User: The target is the invasion associated locus B (IalB) protein from Pleomorphomonadaceae.

Target sequence: MNGRTLATALILLVGAATTATAQTPTLLEQQGDWAAYGYTAGGGKVCYIISQPKASEPKGVNRDPIYMFVTNRPKEGVNHEISVITGYPYKEGSKTTIKIGSDTFVLFTKEDGAWVENAAEEARMITSMRAGADMVVSGTSRRGTVTTDTYSLKGVTAALKRIDTECR

Starting minibinder: MNFLEGEKIFEEKKDGVVLYIYQRGAAFGVAVWDKSDKKAKKARIKYFAAPLITEEKLLEKAYDYFEEIKEELEKEKNQ

Folding the sequences together gives this model.
Amino acid sequence: MNGRTLATALILLVGAATTATAQTPTLLEQQGDWAAYGYTAGGGKVCYIISQPKASEPKGVNRDPIYMFVTNRPKEGVNHEISVITGYPYKEGSKTTIKIGSDTFVLFTKEDGAWVENAAEEARMITSMRAGADMVVSGTSRRGTVTTDTYSLKGVTAALKRIDTECR
Amino acid sequence: MNFLEGEKIFEEKKDGVVLYIYQRGAAFGVAVWDKSDKKAKKARIKYFAAPLITEEKLLEKAYDYFEEIKEELEKEKNQ
Repeated sequence: MNGRTLATALILLVGAATTATAQTPTLLEQQGDWAAYGYTAGGGKVCYIISQPKASEPKGVNRDPIYMFVTNRPKEGVNHEISVITGYPYKEGSKTTIKIGSDTFVLFTKEDGAWVENAAEEARMITSMRAGADMVVSGTSRRGTVTTDTYSLKGVTAALKRIDTECR
Repeated sequence: MNFLEGEKIFEEKKDGVVLYIYQRGAAFGVAVWDKSDKKAKKARIKYFAAPLITEEKLLEKAYDYFEEIKEELEKEKNQ
């Protein structure tokens, strides 16, 4: 007696509500302590440079990864947009202070991110970054802890040149 | 500033809460808000560095954050 098993072809429901396109950035080059990346989104190029702090205070705290970026999105008219991911949620209403030599810059905060408020201050900060050796970023956590992150500016000028060439 | 401005990657509405993932330049944003907040004025956001996270890990971290914020929203309603 032949046993028959009806094999039902199961269509794998691969998260039909979750299909999305994420663009993987391409490393363009590493310049000192700054890496330049690029990708294409919405038919336009996006480029940025990224670095992490060389030193962070206080030590021994549980903190998510910390980064600074400078981004060009020429199709959207964005040039040299500075942003910080600080690795914790900022105290609501607090500001981030950035010191480069004798220059001081103030960034507004939202959640774990910080930005320069206007294009004139961004341009002044970019000029200061090109001229400086180090950059010190200070912020205040939701719990009231003050953090200080020190970035190297080695290679920042060359990395900026790469993204200014690639995303113009 | 519109903090949710960027290229949409993923959106899901579950248990009265919205999960929204987008890319803006160097960062992915993961935004979570109560569905009744139609304009997402009180969205909670967590940022991730795009070159340093895979799509699979990003989605994992996004659902972790969704559950965290959902729990906070539930506590607010229950006093």

Reply: All structures and binding outcomes here are computed predictions, not measurements.

User: The first round makes R24→K and K46→Y in the binder. Strand residue R24 forms a salt bridge with target E81, near the like-charged R73, and K46 forms one with target D64. Would these mutations change predicted binding?

Reply: Yes, it is far weaker, and no reliable pose emerges. Tyrosine cannot keep the salt bridge, and lysine may fall short of arginine's reach, but their effects cannot be separated. The starting sequence remains the working design.

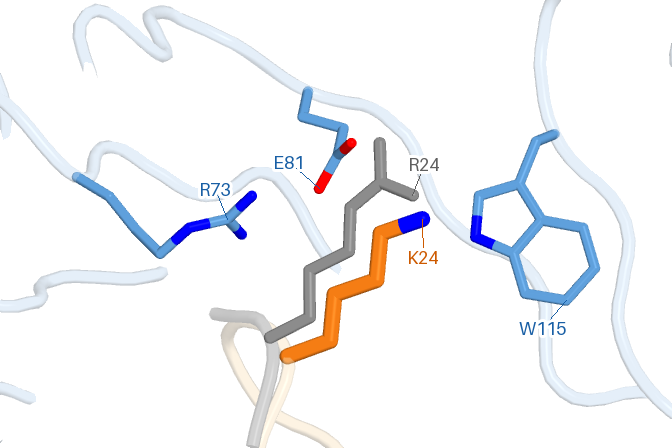
R24→K beside target R73, E81 and W115, with the old side chain gray, the new one orange and target residues blue. Each close-up shows one of several predicted models, with close polar atoms joined by dashes; only those that persist from model to model count as bonds in the text.

User: Is R24→E alone, reversing the charge facing target E81, an upgrade?

Reply: No, a predicted downgrade, so it is dropped. Glutamate puts like charge beside E81, and binder F3 loses its hold on target F108, K110 and W115. Trading attraction for repulsion probably unsettles the pose.

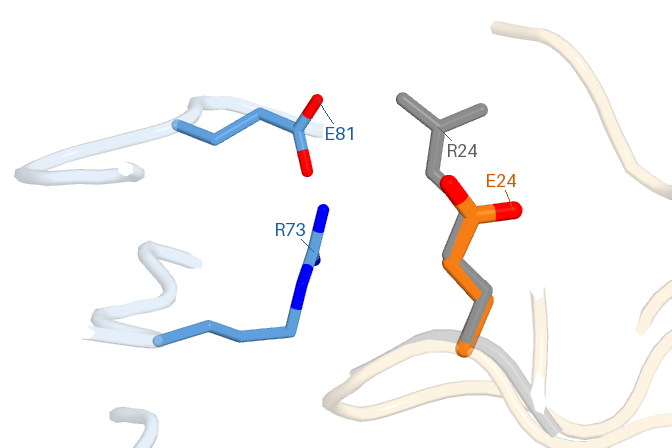
R24→E with target R73 and E81.

User: Next come F10→L and A26→L. Strand residue F10 rests on target T18, and loop residue A26 on target Y48 and F69. Is this variant a stronger binder?

Reply: No, it is predicted to be much weaker, with no dependable pose, and is discarded. Leucine may crowd the aromatic rings around position 26, though losing the F10 ring could also matter.

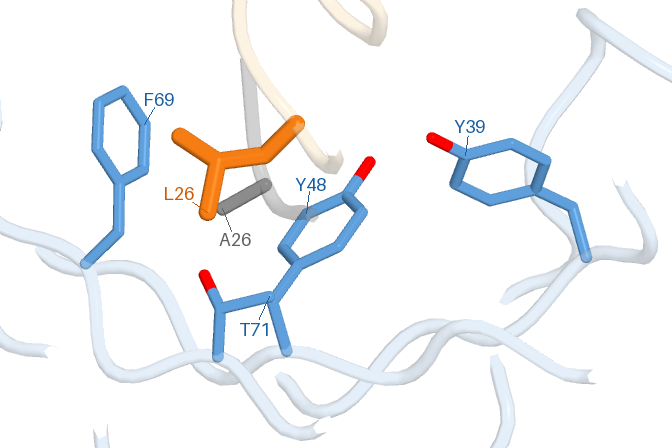
A26→L among target Y39, Y48, F69 and T71.

User: Loop residue F3 packs against target F108, K110 and W115, and strand residue A49 against target Y67 and F69. What is the expected outcome of F3→I with A49→P?

Reply: Binding is likely impaired, so neither stays. I3 keeps only K110, while P49 retains its neighbours. Lost aromatic packing or a strand strained by proline could be responsible.

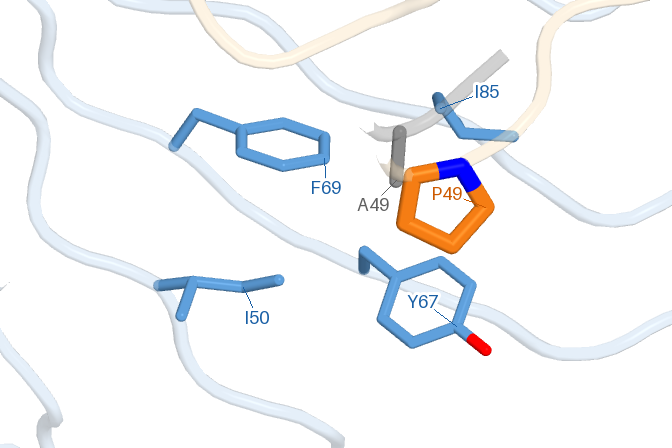
A49→P near target I50, Y67, F69 and I85.

User: Strand residue Y47 touches target I85, D112, G113 and W115, with a backbone hydrogen bond to D112. Might Y47→M bind more poorly?

Reply: No, it is predicted to bind better and joins the working design. Methionine gives up G113 but keeps the rest, including the hydrogen bond. A flexible chain may settle between I85 and W115 more easily than a rigid ring.

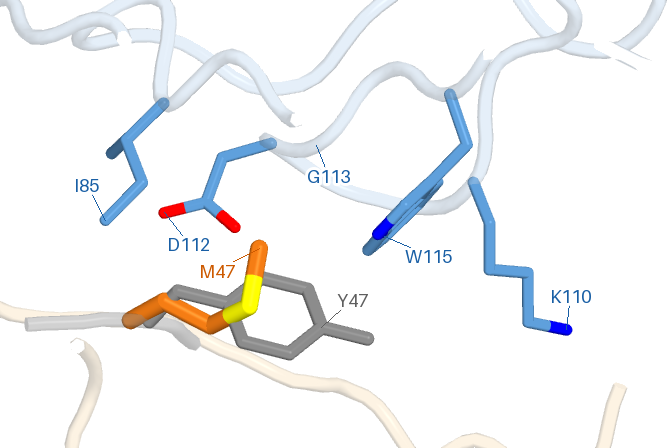
Y47→M with target I85, K110, D112, G113 and W115.

User: Strand residue F28 has no persistent target contact. True or false: F28→V changes predicted binding very little.

Reply: False, it deteriorates, and F28 stays. Valine makes no lasting contact either, so the contacts offer no explanation. The ring may support the binder's own fold.

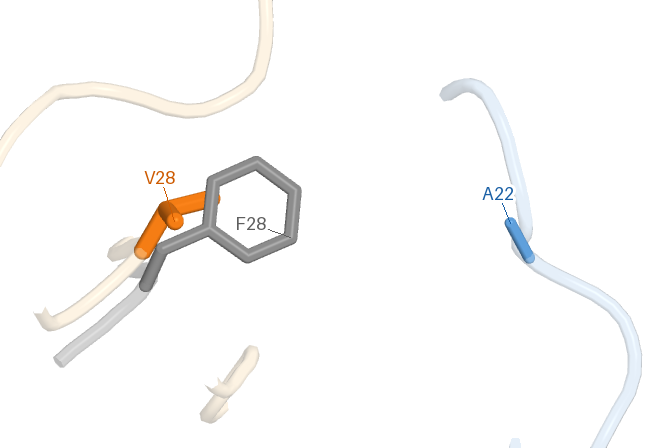
F28→V near target A22.

User: Helix residue Y63 lies against target A7. Would Y63→F make the binder behave any differently?

Reply: No, predicted binding is essentially unchanged, and Y63 is retained. Phenylalanine loses the A7 contact, suggesting that neither it nor the hydroxyl contributes much.

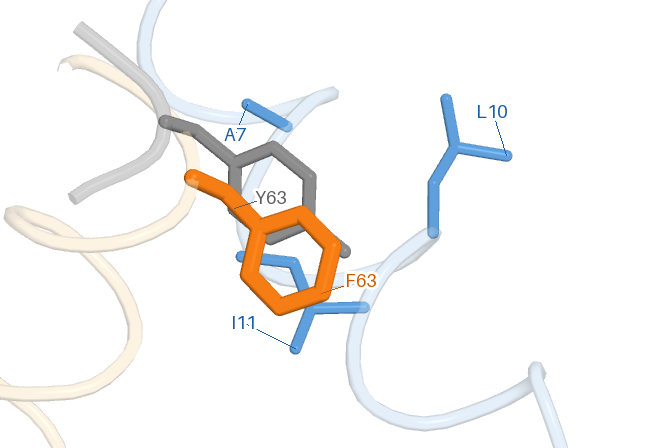
Y63→F near target A7, L10 and I11.

User: Is A49→F, at the alanine against target Y67 and F69, an upgrade?

Reply: No, it is a severe predicted downgrade and is rejected. No credible pose appears. The target's rings probably leave too little room for another, despite the matching hydrophobic chemistry.

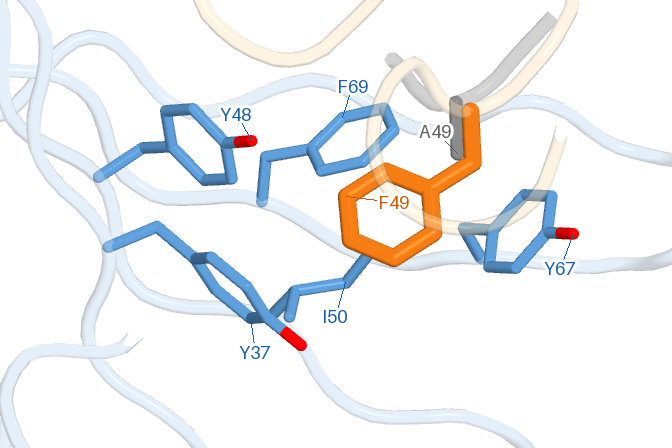
A49→F among target Y37, Y48, I50, Y67 and F69.

User: Helix residue E55 has no stable target contact in the working design. Is the E55→L variant stronger?

Reply: No, it is predicted to be equivalent and is not adopted. Leucine finds no regular partner either, so the added hydrophobic surface seems to go unused.

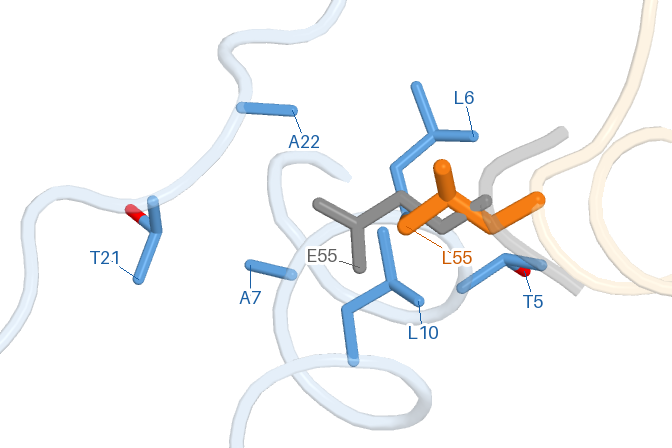
E55→L near target L6, A7, L10, T21 and A22.

User: Loop residue P51 sits against target P25, Y37 and Y48. What is the expected outcome of P51→A?

Reply: Binding is likely much improved, and A51 enters the working design. It still packs against P25 and Y37 and now makes a backbone hydrogen bond to Y48, while binder A50 gains contact with P25. Replacing proline frees a backbone NH and loosens the loop, which may let it seat better.

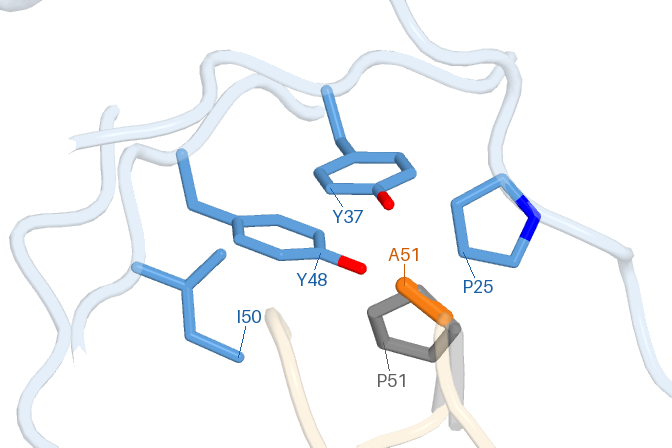
P51→A with target P25, Y37, Y48 and I50.

User: Strand residue F48 only grazes target I85. Might F48→L bind more poorly?

Reply: Yes, far poorer binding is expected, so F48 stays. Leucine also just brushes I85, but binder M47 loses target W115, while binder A51 gains packing against target Y48. The ring may brace the strand that positions its neighbours.

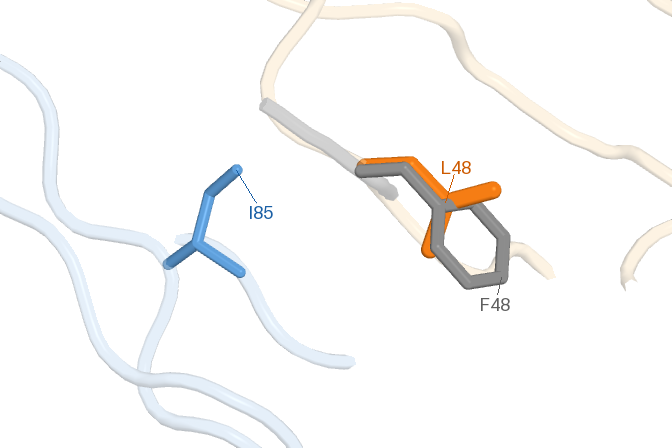
F48→L beside target I85.

User: M47 packs against target I85, D112 and W115, while helix residue E56 has no lasting contact. True or false: M47→R with E56→P changes predicted binding very little.

Reply: True, and neither is kept. Arginine preserves the packing and backbone hydrogen bond, adding a salt bridge to D112 and a hydrogen bond to the target's K110 backbone. P56 stays clear of the target. Another flexible chain seems to fit at 47, though the proline could mask a gain.

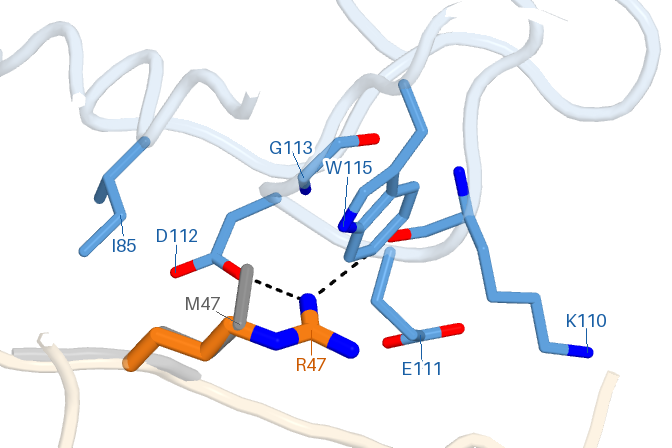
M47→R with target I85, K110, E111, D112 and W115.

User: In the current working design, E55 touches target A22. Would E55→Q alter binding?

Reply: No, the prediction is about the same, so E55 remains. Glutamine also touches A22. As with leucine earlier, removing this charge appears unimportant.

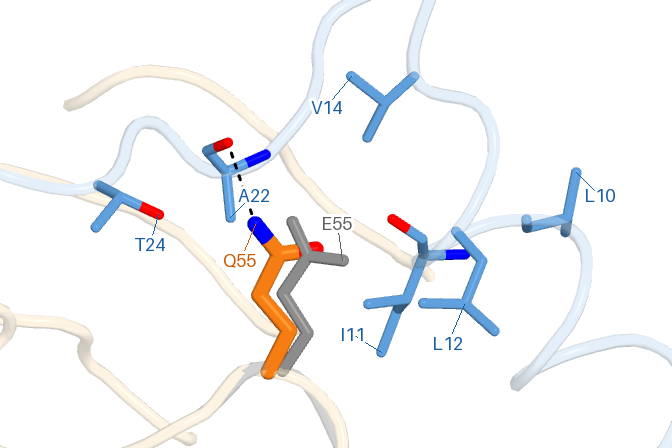
E55→Q near target L10, V14, A22 and T24.

User: Loop residue A43 scarcely reaches target E111. Is A43→N an upgrade?

Reply: No, more of a predicted sidegrade, and it is left out. Asparagine hydrogen-bonds to target K110, and binder R44 gains packing against E111. The new bond may merely replace one with water.

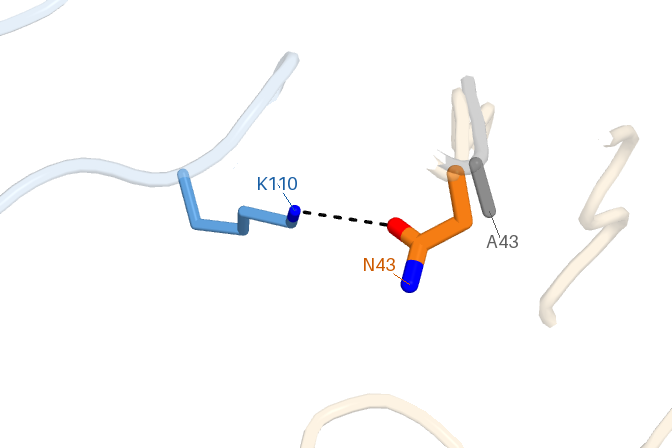
A43→N beside target K110.

User: Helix residue K57 makes no consistent target contact. Is the K57→E variant stronger?

Reply: No, it is equivalent in the predictions, and the working design is unchanged. Glutamate makes no steady contact either, so this charge is probably too distant to matter.

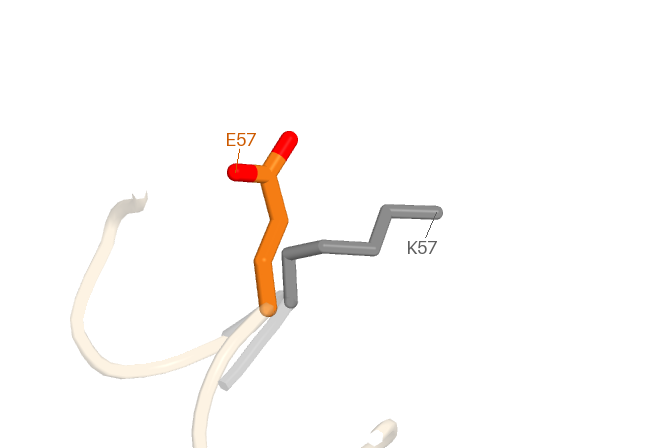
K57→E, with no target residue close enough to draw.

User: Loop residue A50 rests on target P25. What is the expected outcome of A50→V?

Reply: Binding is likely impaired, so alanine stays. Valine still touches P25, but binder A51 loses that contact and binder M1 loses target F108. The branched side chain may push the loop out of place.

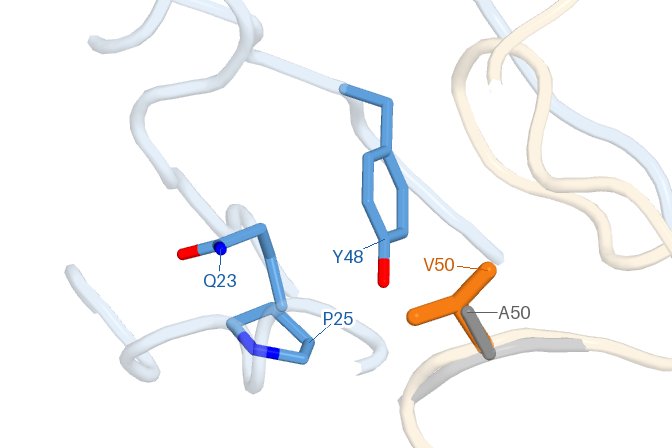
A50→V with target Q23, P25 and Y48.

User: Loop residue L52 packs against target I50 and Y67, and K57 remains out of contact. Might L52→F with K57→E bind more poorly?

Reply: No, better binding is predicted, and both are carried forward. F52 keeps the same partners, E57 finds none, and binder R44 gains packing against target E111. Since K57→E alone was neutral, the phenylalanine probably deserves the credit, perhaps by covering I50 and Y67 more fully. Binder A51 loses its P25 contact and its hydrogen bond to Y48, so that bond seems dispensable here.

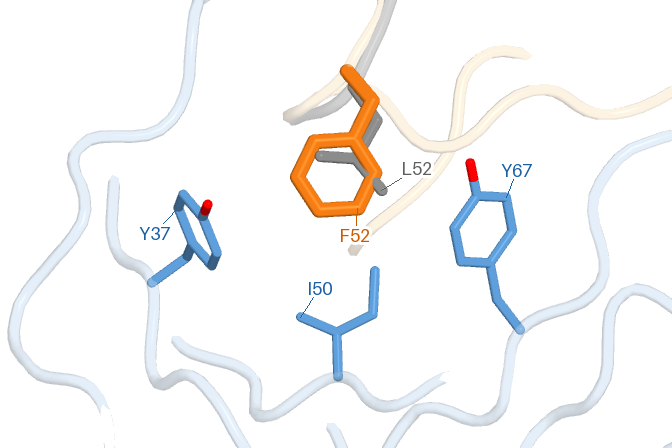
L52→F with target Y37, I50 and Y67.

User: Which design is best overall?

Reply: The one carrying Y47→M, P51→A, L52→F and K57→E. It has a confidently modelled interface and is predicted to bind far better than the start.

Final sequence: MNFLEGEKIFEEKKDGVVLYIYQRGAAFGVAVWDKSDKKAKKARIKMFAAAFITEEELLEKAYDYFEEIKEELEKEKNQ

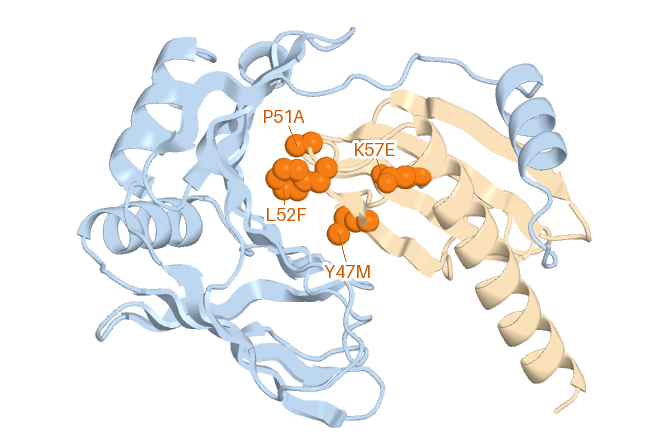
The final complex, with the target pale blue, the binder pale orange and side chains that differ from the start as orange spheres.

User: What does this target want from a binder?

Reply: The predictions favor a close fit to the target's aromatic patch of Y37, Y48, Y67 and F69. That means small side chains at binder positions 49 and 50, and probably 26, alanine rather than proline at 51, and apparently an aromatic ring at 52. Against target I85 and W115, they favor flexible methionine over tyrosine at binder position 47, with its backbone bonded to target D112.

Binder R24 is worth keeping opposite target E81, as are F28 and F48, which may support the fold. Binder F3, F10 and K46 also make contacts, but were changed only in pairs, so their individual importance is uncertain. Binder positions 43, 55, 57 and 63 tolerate the substitutions tried without predicted gain.

The predictions argue against negative charge facing target E81, extra bulk at binder positions 49 and 50, and shrinking a phenylalanine merely because it makes little contact with the target.